Fitting a nanobody to a HalX domain

A helical surface that mixes oily and charged side chains poses a chemical problem: a binder must shield the oily groups from water without stranding a charge or crowding the backbone. The target here is a HalX domain-containing protein, possibly just one domain of it, and the binder is a 124-residue nanobody. Every structure and every effect on binding below is computed rather than measured.

Target sequence: MCLVTAMSTDTEPAGVVEDESFFRTLVEKLLGLSSFGDQSRQFFAISRKIATLESEKRASELEDNDTYRQLVARREELDTDLDDAVGGMDDDDLEAAFRDL

Starting nanobody: EVQLVESGGGLVRAGGSLRLSCAASLRTDDTRVLAMGWFRQDPGKEREFVAAIRWRDDRTSYPDSVKGRFTISKDNARNAVYLQMNNLKPEDTAVYYCAVLLLGAGPPGLYPYWGQGTQVTVSS

Backbone model:
């Protein structure tokens, strides 16, 4: 039996299943970490811009591009910050999050 | 959308071994695996945590009921986890569910998903 539900558009009414409270509890715990949602959004937005530049330009052009180098550096900083936030969850938090599903 | 494909379940005698596999099929580039794990459930019982692995640092977690007998491992390239189950006992009989915790771009930014489950039966 499949237990997977789509949550991405669904903190609102459409497509909501009865067990949404388990997912909300997990999300609320991590969103209690300061700025997690904003950092996640920025990470993927920067990643998309980097991918666009890489698809449009040659490697030699990218290496000398200050905007490209700044985007890569900022993505690395966000990557570290997001991983530190998840690393701050202890074993009990991870177990509880999966258990409530 | 994410699909989790579990495999490796079956019937085995007490004392035997099984290896479960679970691969996450990610639909979009806007997702990243944070952790994967395994849970199990017998009919009429509460769901029991079995194992988890954090994706970045490989930290693992197990309840006492399976420590020393079960080992979780991962394959980063395939977004897959494995559960090696040794010295199986009849009380390990359950449906085993794979789970994944994803980071995503849209709100809320964090998405858990479950697989459909695979039956493990340990006969005495």

Residues are numbered sequentially along each chain, not by an antibody scheme, and CDR1, CDR2 and CDR3 are the nanobody's binding loops. Every change is made to the nanobody, and each design is compared with the reference, the best design so far. The first reference is the starting sequence, which has no reliable modelled placement on the target.

Q: T31A trims Thr31 in CDR1, whose contacts are unknown. Would it likely compromise the binder's hold?

A: Unlikely; the predicted hold stays about the same. The placement remains uncertain, and the reference stands.

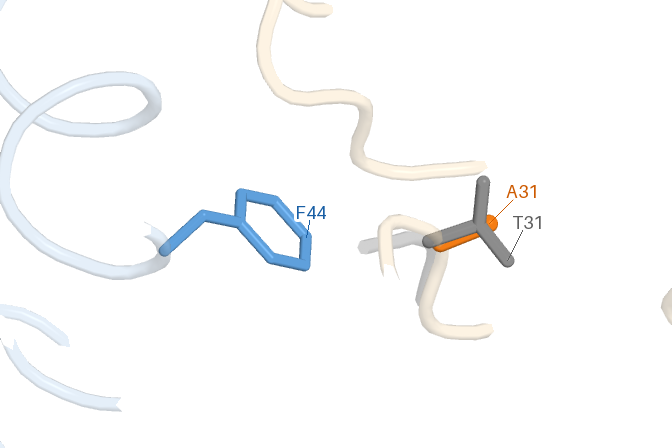
T31A near target Phe44, with the old side chain in gray, the new one in orange and the target in blue. Only one of the repeated predictions is pictured each time, with dashes for its possible hydrogen bonds; the description keeps to bonds found in a majority of the models.

Q: R32T+G104D removes a positive charge from CDR1 and adds a negative one to CDR3, at positions with no established partners. Does this variant hold on more tightly?

A: Seemingly not; its predicted grip loosens. With no dependable structure, neither change can be singled out, and both are dropped.

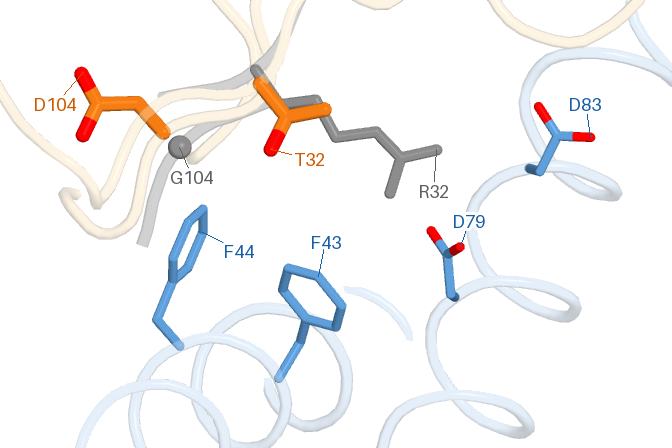
R32T+G104D with target Phe43, Phe44, Asp79 and Asp83.

Q: R32K swaps that same Arg32 for another positive residue. Does it outperform the reference at binding?

A: Yes, it is predicted to, and it becomes the reference. A credible pose emerges, with Lys32 forming salt bridges to target Asp79 and Asp83. Arginine is positive too, so lysine's slimmer, flexible side chain may simply fit this acidic spot better.

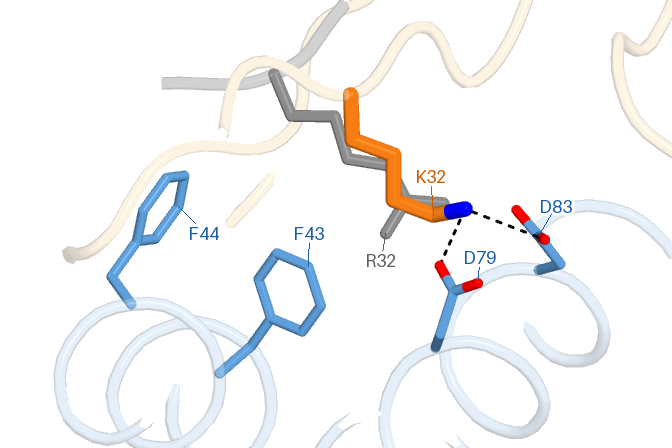
R32K with target Phe43, Phe44, Asp79 and Asp83.

Q: G104R replaces Gly104, whose backbone hydrogen-bonds to target Ser40. Would it likely weaken the hold?

A: Unlikely; the computed hold is similar. Arg104 only grazes target Phe44, apparently adding little, and the glycine stays.

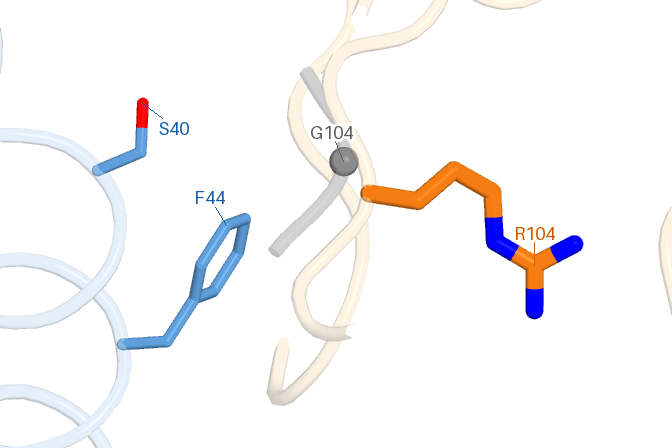
G104R with target Ser40 and Phe44.

Q: G109D puts an acid in place of CDR3's Gly109, which brushes target Phe36 and Ser40. Does this design grip more tightly?

A: Seemingly not; the modelled grip loosens and the placement becomes unreliable. A charged side chain may lack room so close to the target helix. Gly109 stays.

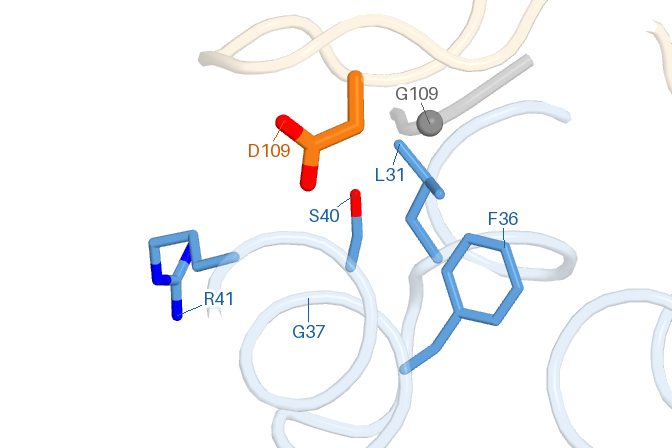
G109D with target Phe36, Gly37, Ser40 and Arg41.

Q: L103P+P107Y alters CDR3, where Leu103 rests against target Phe36, Ser40, Phe43, Phe44 and Leu82, and Pro107 has no consistent partner. Does it outperform the reference?

A: Yes, it binds better in the prediction, and both changes carry forward. Pro103 sits against target Ser40 and Phe43, while Tyr107 skims Arg41. The binder's Lys32 now also packs against target Asp79, and its Arg54 lies against target Val86 and hydrogen-bonds to that residue's backbone. Relocating a proline may reshape the loop and reseat the binder, though neither change can claim the credit alone.

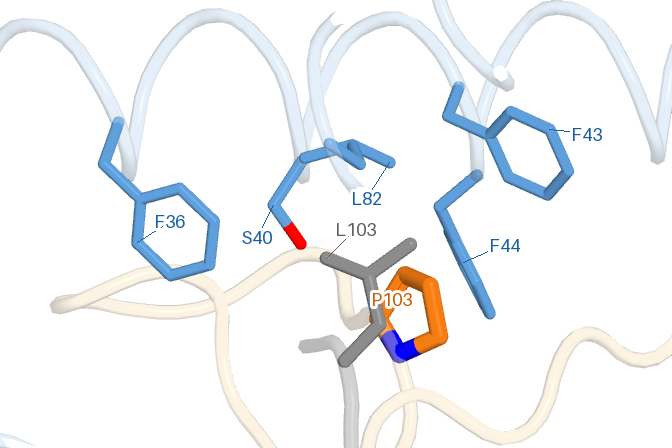
L103P with target Phe36, Ser40, Phe43, Phe44 and Leu82.

Q: A105Q+P112Y enlarges the CDR3 residues lying against target Phe44 and Phe98, respectively. Would it likely compromise the hold?

A: Yes, the predictions suggest so, and the pair is dropped. Both residues keep their partners; Gln105 adds a hydrogen bond to target Arg48, and Tyr112 reaches target Asp100. However, the binder's Pro103 shifts from target Ser40 and Phe43 to Phe36 and Phe44, and its Arg54 stops packing against Val86. The new contacts may come at the expense of the overall fit.

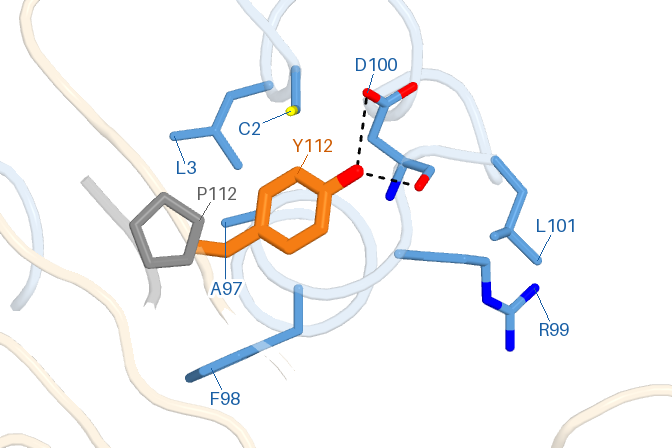
P112Y with target Ala97, Phe98, Arg99, Asp100 and Leu101.

Q: S61K+G104W replaces CDR2's Ser61, which nestles against and hydrogen-bonds to target Asp91, and Gly104, which lightly touches target Ser40, Arg41 and Phe44. Does this variant hold on more tightly?

A: Seemingly not; its predicted grip is far looser, with no trustworthy pose, and it is discarded. Lysine may be too long for serine's place despite its complementary charge, or tryptophan may crowd the helix. The effects cannot be separated.

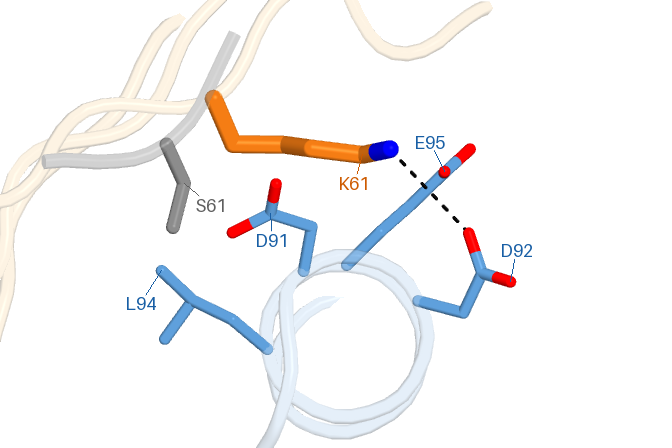
S61K with target Asp91, Asp92, Leu94 and Glu95.

Q: T31V exchanges the hydroxyl of Thr31, which has no stable contact with the target, for a methyl group. Does it outperform the reference?

A: No, the two are predicted to perform alike. Val31 finds no partner either, and the threonine stays.

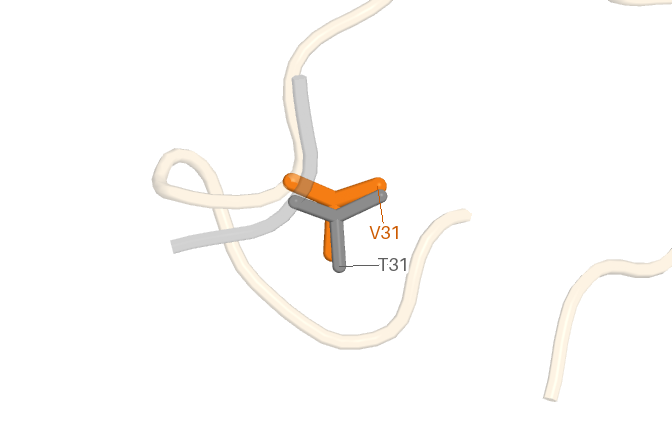
T31V, with no target residue near enough to draw.

Q: V100Y enlarges CDR3's Val100, which just grazes target Phe98. Would it likely weaken the hold?

A: Yes, the computed hold weakens, so the valine stays. Tyr100 makes no closer contact, and the binder's Arg59 loses a hydrogen bond to the backbone of target Met89. The rigid ring may disturb its neighbors.

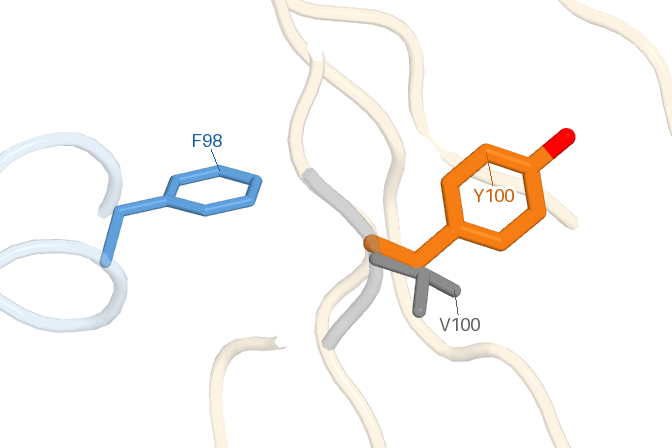
V100Y with target Phe98.

Q: A35D replaces Ala35 in CDR1, which sits against target Phe98. Does this design grip more tightly?

A: Seemingly not; the predicted grip loosens greatly, and no reliable pose remains. Burying a carboxylate against an oily ring probably costs it water without supplying a partner. Ala35 stays.

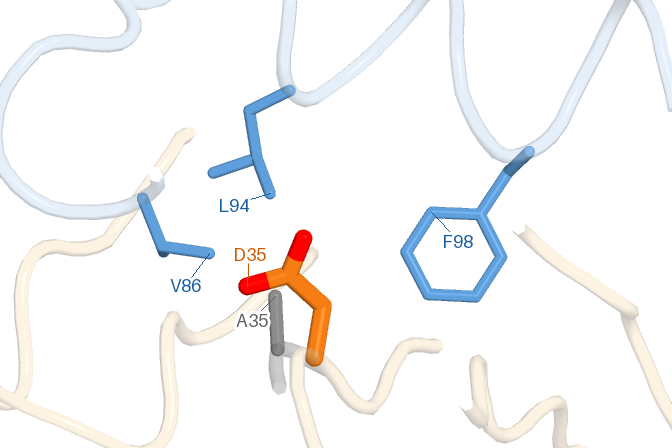
A35D with target Val86, Leu94 and Phe98.

Q: P103G removes the ring of Pro103, which lies against target Ser40 and Phe43. Does it outperform the reference?

A: No, it underperforms in the prediction and is dropped. Gly103 only skims target Phe36, Ser40 and Phe44. Contacts appear elsewhere, but the binder's Lys32 stops packing against target Asp79, and its Gly109 loses a backbone hydrogen bond to Ser40. Glycine probably leaves a gap and a floppier loop.

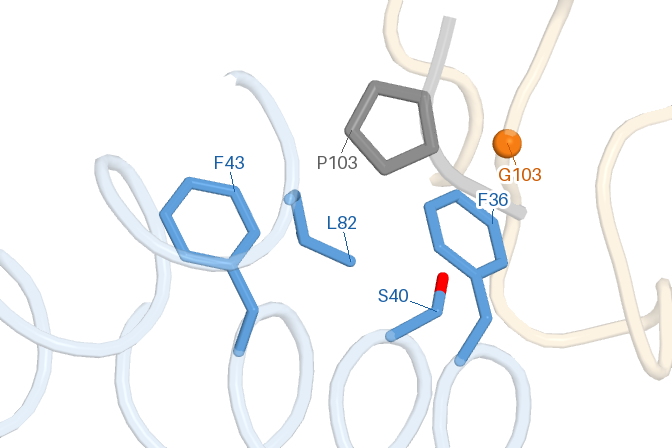
P103G with target Phe36, Ser40, Phe43 and Leu82.

Q: K32F replaces Lys32, which lies along target Phe43, Asp79 and Leu82 and forms salt bridges with Asp79 and Asp83. Would it likely compromise the hold?

A: Yes, the predicted hold is much weaker, and the lysine stays. Phe32 contacts target Phe43 and both aspartates but cannot pair with their charges, while the binder's Ala52 slips off target Leu94. The spot seems to suit lysine's combination of a slender hydrocarbon stem and a positive tip.

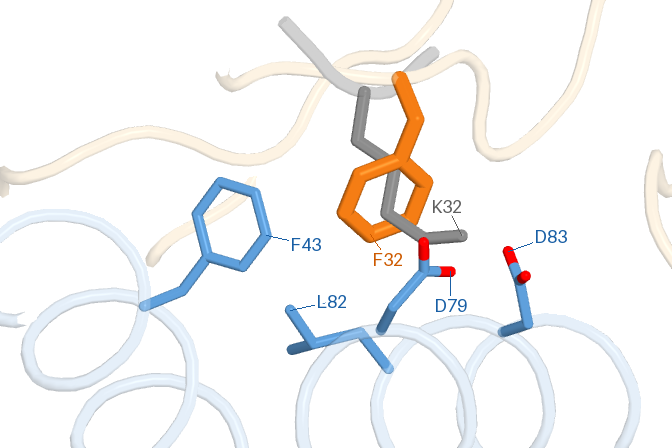
K32F with target Phe43, Asp79, Leu82 and Asp83.

Q: V100M lengthens Val100, at the fringe of target Phe98. Does this variant hold on more tightly?

A: Seemingly not; its modelled grip stays similar, and the reference stands. Met100 makes the same glancing contact. Its flexible chain may be easier to accommodate than tyrosine's ring.

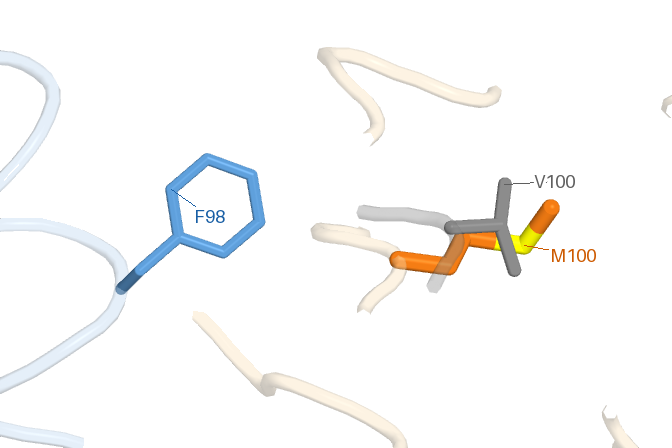
V100M with target Phe98.

Q: L34F+L110W enlarges CDR1's Leu34, which rests against target Val86, and CDR3's Leu110, which rests against target Phe36. Does it outperform the reference?

A: No, it is predicted to fall far short, and both changes are discarded. The placement becomes uncertain. The larger rings may overfill the interface, but either could be responsible.

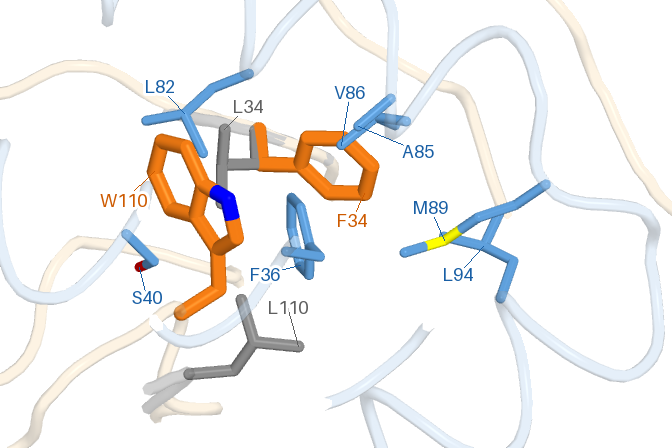
L34F+L110W overlaid on the reference's pose, with target Phe36, Ser40, Leu82, Val86 and Leu94.

Q: L110F alone puts a phenyl ring where Leu110 meets target Phe36. Would it likely weaken the hold?

A: Unlikely; the hold is predicted to tighten, and this design becomes the reference. Phe110 keeps target Phe36 and also covers Gly37 and Ala97, while the binder's Leu34 gains contact with Phe36. Those small target residues plausibly leave room for a flat ring. Whether tryptophan alone would fit is unknown.

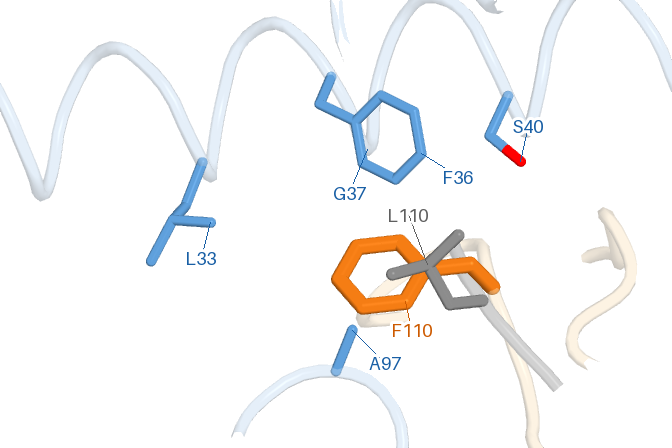
L110F with target Leu33, Phe36, Gly37, Ser40 and Ala97.

Q: P108D replaces CDR3's Pro108, which leans on target Leu101 and hydrogen-bonds through its backbone to target Arg41. Does this design grip more tightly?

A: Seemingly not; the computed grip loosens, so the proline stays. Despite the nearby arginine, Asp108 makes no lasting contact, and the binder's Phe110 leaves target Gly37. Proline's shape and nonpolar ring seem more useful here than an opposite charge.

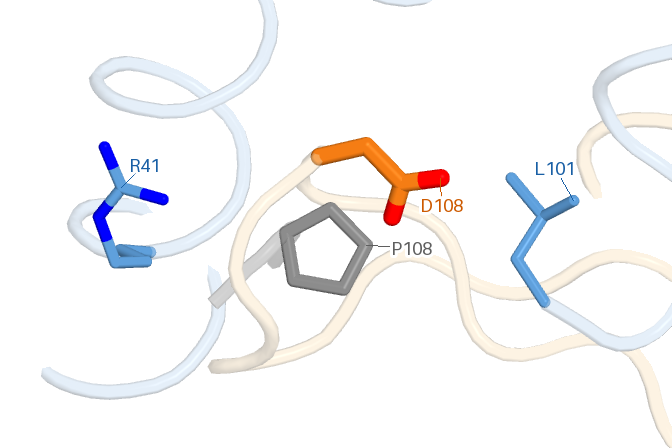
P108D with target Arg41 and Leu101.

Q: T31V is now made in the reference carrying Phe110, where Thr31 still lacks a steady partner. Does it outperform that reference?

A: No, this time it is predicted to underperform, and it is dropped. Val31 has no steady partner either, while the binder's Gly106 loses a backbone hydrogen bond to target Arg41. The contacts at position 31 do not explain the result.

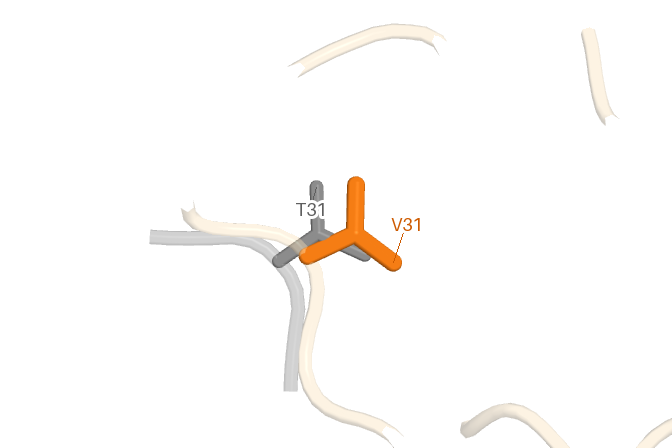
T31V, with no target residue within drawing range.

Q: P112G strips the ring from Pro112, which sits against target Phe98. Would it likely compromise the hold?

A: Yes, the modelled hold weakens, and the proline stays. Gly112 merely brushes target Leu101. The binder's Arg56 gains a salt bridge to target Asp84, but its Leu34, Ala52 and Gly106 lose contacts with target Phe36, Leu94 and Arg41, respectively. Proline probably both covers Phe98 and steadies the loop.

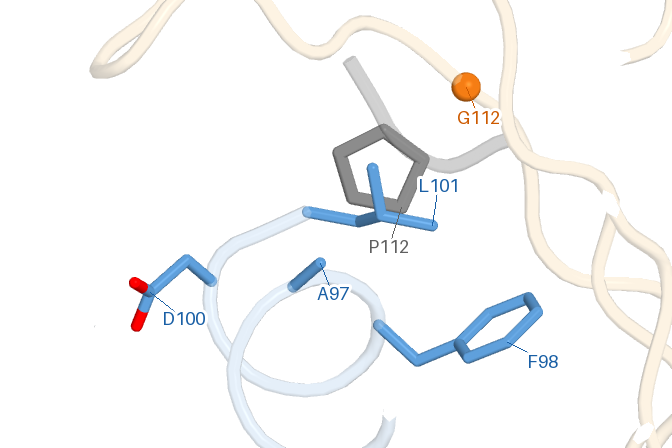
P112G with target Ala97, Phe98, Asp100 and Leu101.

The best design overall carries R32K+L103P+P107Y+L110F. It is predicted to bind far better than the start, although its modelled interface earns only moderate confidence.

Final nanobody: EVQLVESGGGLVRAGGSLRLSCAASLRTDDTKVLAMGWFRQDPGKEREFVAAIRWRDDRTSYPDSVKGRFTISKDNARNAVYLQMNNLKPEDTAVYYCAVLLPGAGYPGFYPYWGQGTQVTVSS

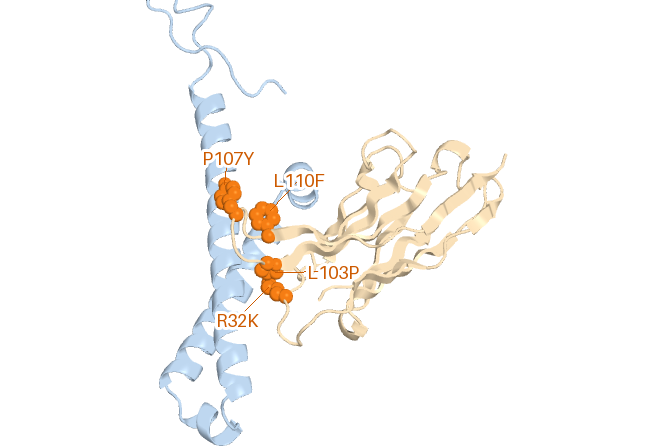
The final complex, with the target in pale blue, the binder in pale orange and side chains that differ from the start as orange spheres.

Against this target, the predictions favor well-placed positive charge beside closely fitted nonpolar groups. Lysine at binder position 32 suits target Asp79 and Asp83, which the binder's Arg56 also engages. The binder's Arg54 and Ser61 meet target Asp91, though neither was varied alone.

On the target's aromatic surface, the models favor phenylalanine at binder position 110 against Phe36, Gly37 and Ala97, and compact Ala35 and Pro112 against Phe98. The binder's Leu34 adds packing against target Phe36, Leu82 and Val86. In CDR3, Pro103 and Pro108 appear to supply both shape and packing, while the backbones of Gly106, Pro108 and Gly109 hydrogen-bond to target Ser40 or Arg41.

The predictions argue against acids at binder positions 35, 108 and 109, phenylalanine at 32, tyrosine at 100, and glycine in place of Pro103 or Pro112. No tested change at 31, 100 or 104 brings a predicted gain, and several paired enlargements fare poorly. Added bulk seems to pay only where the target leaves room for it.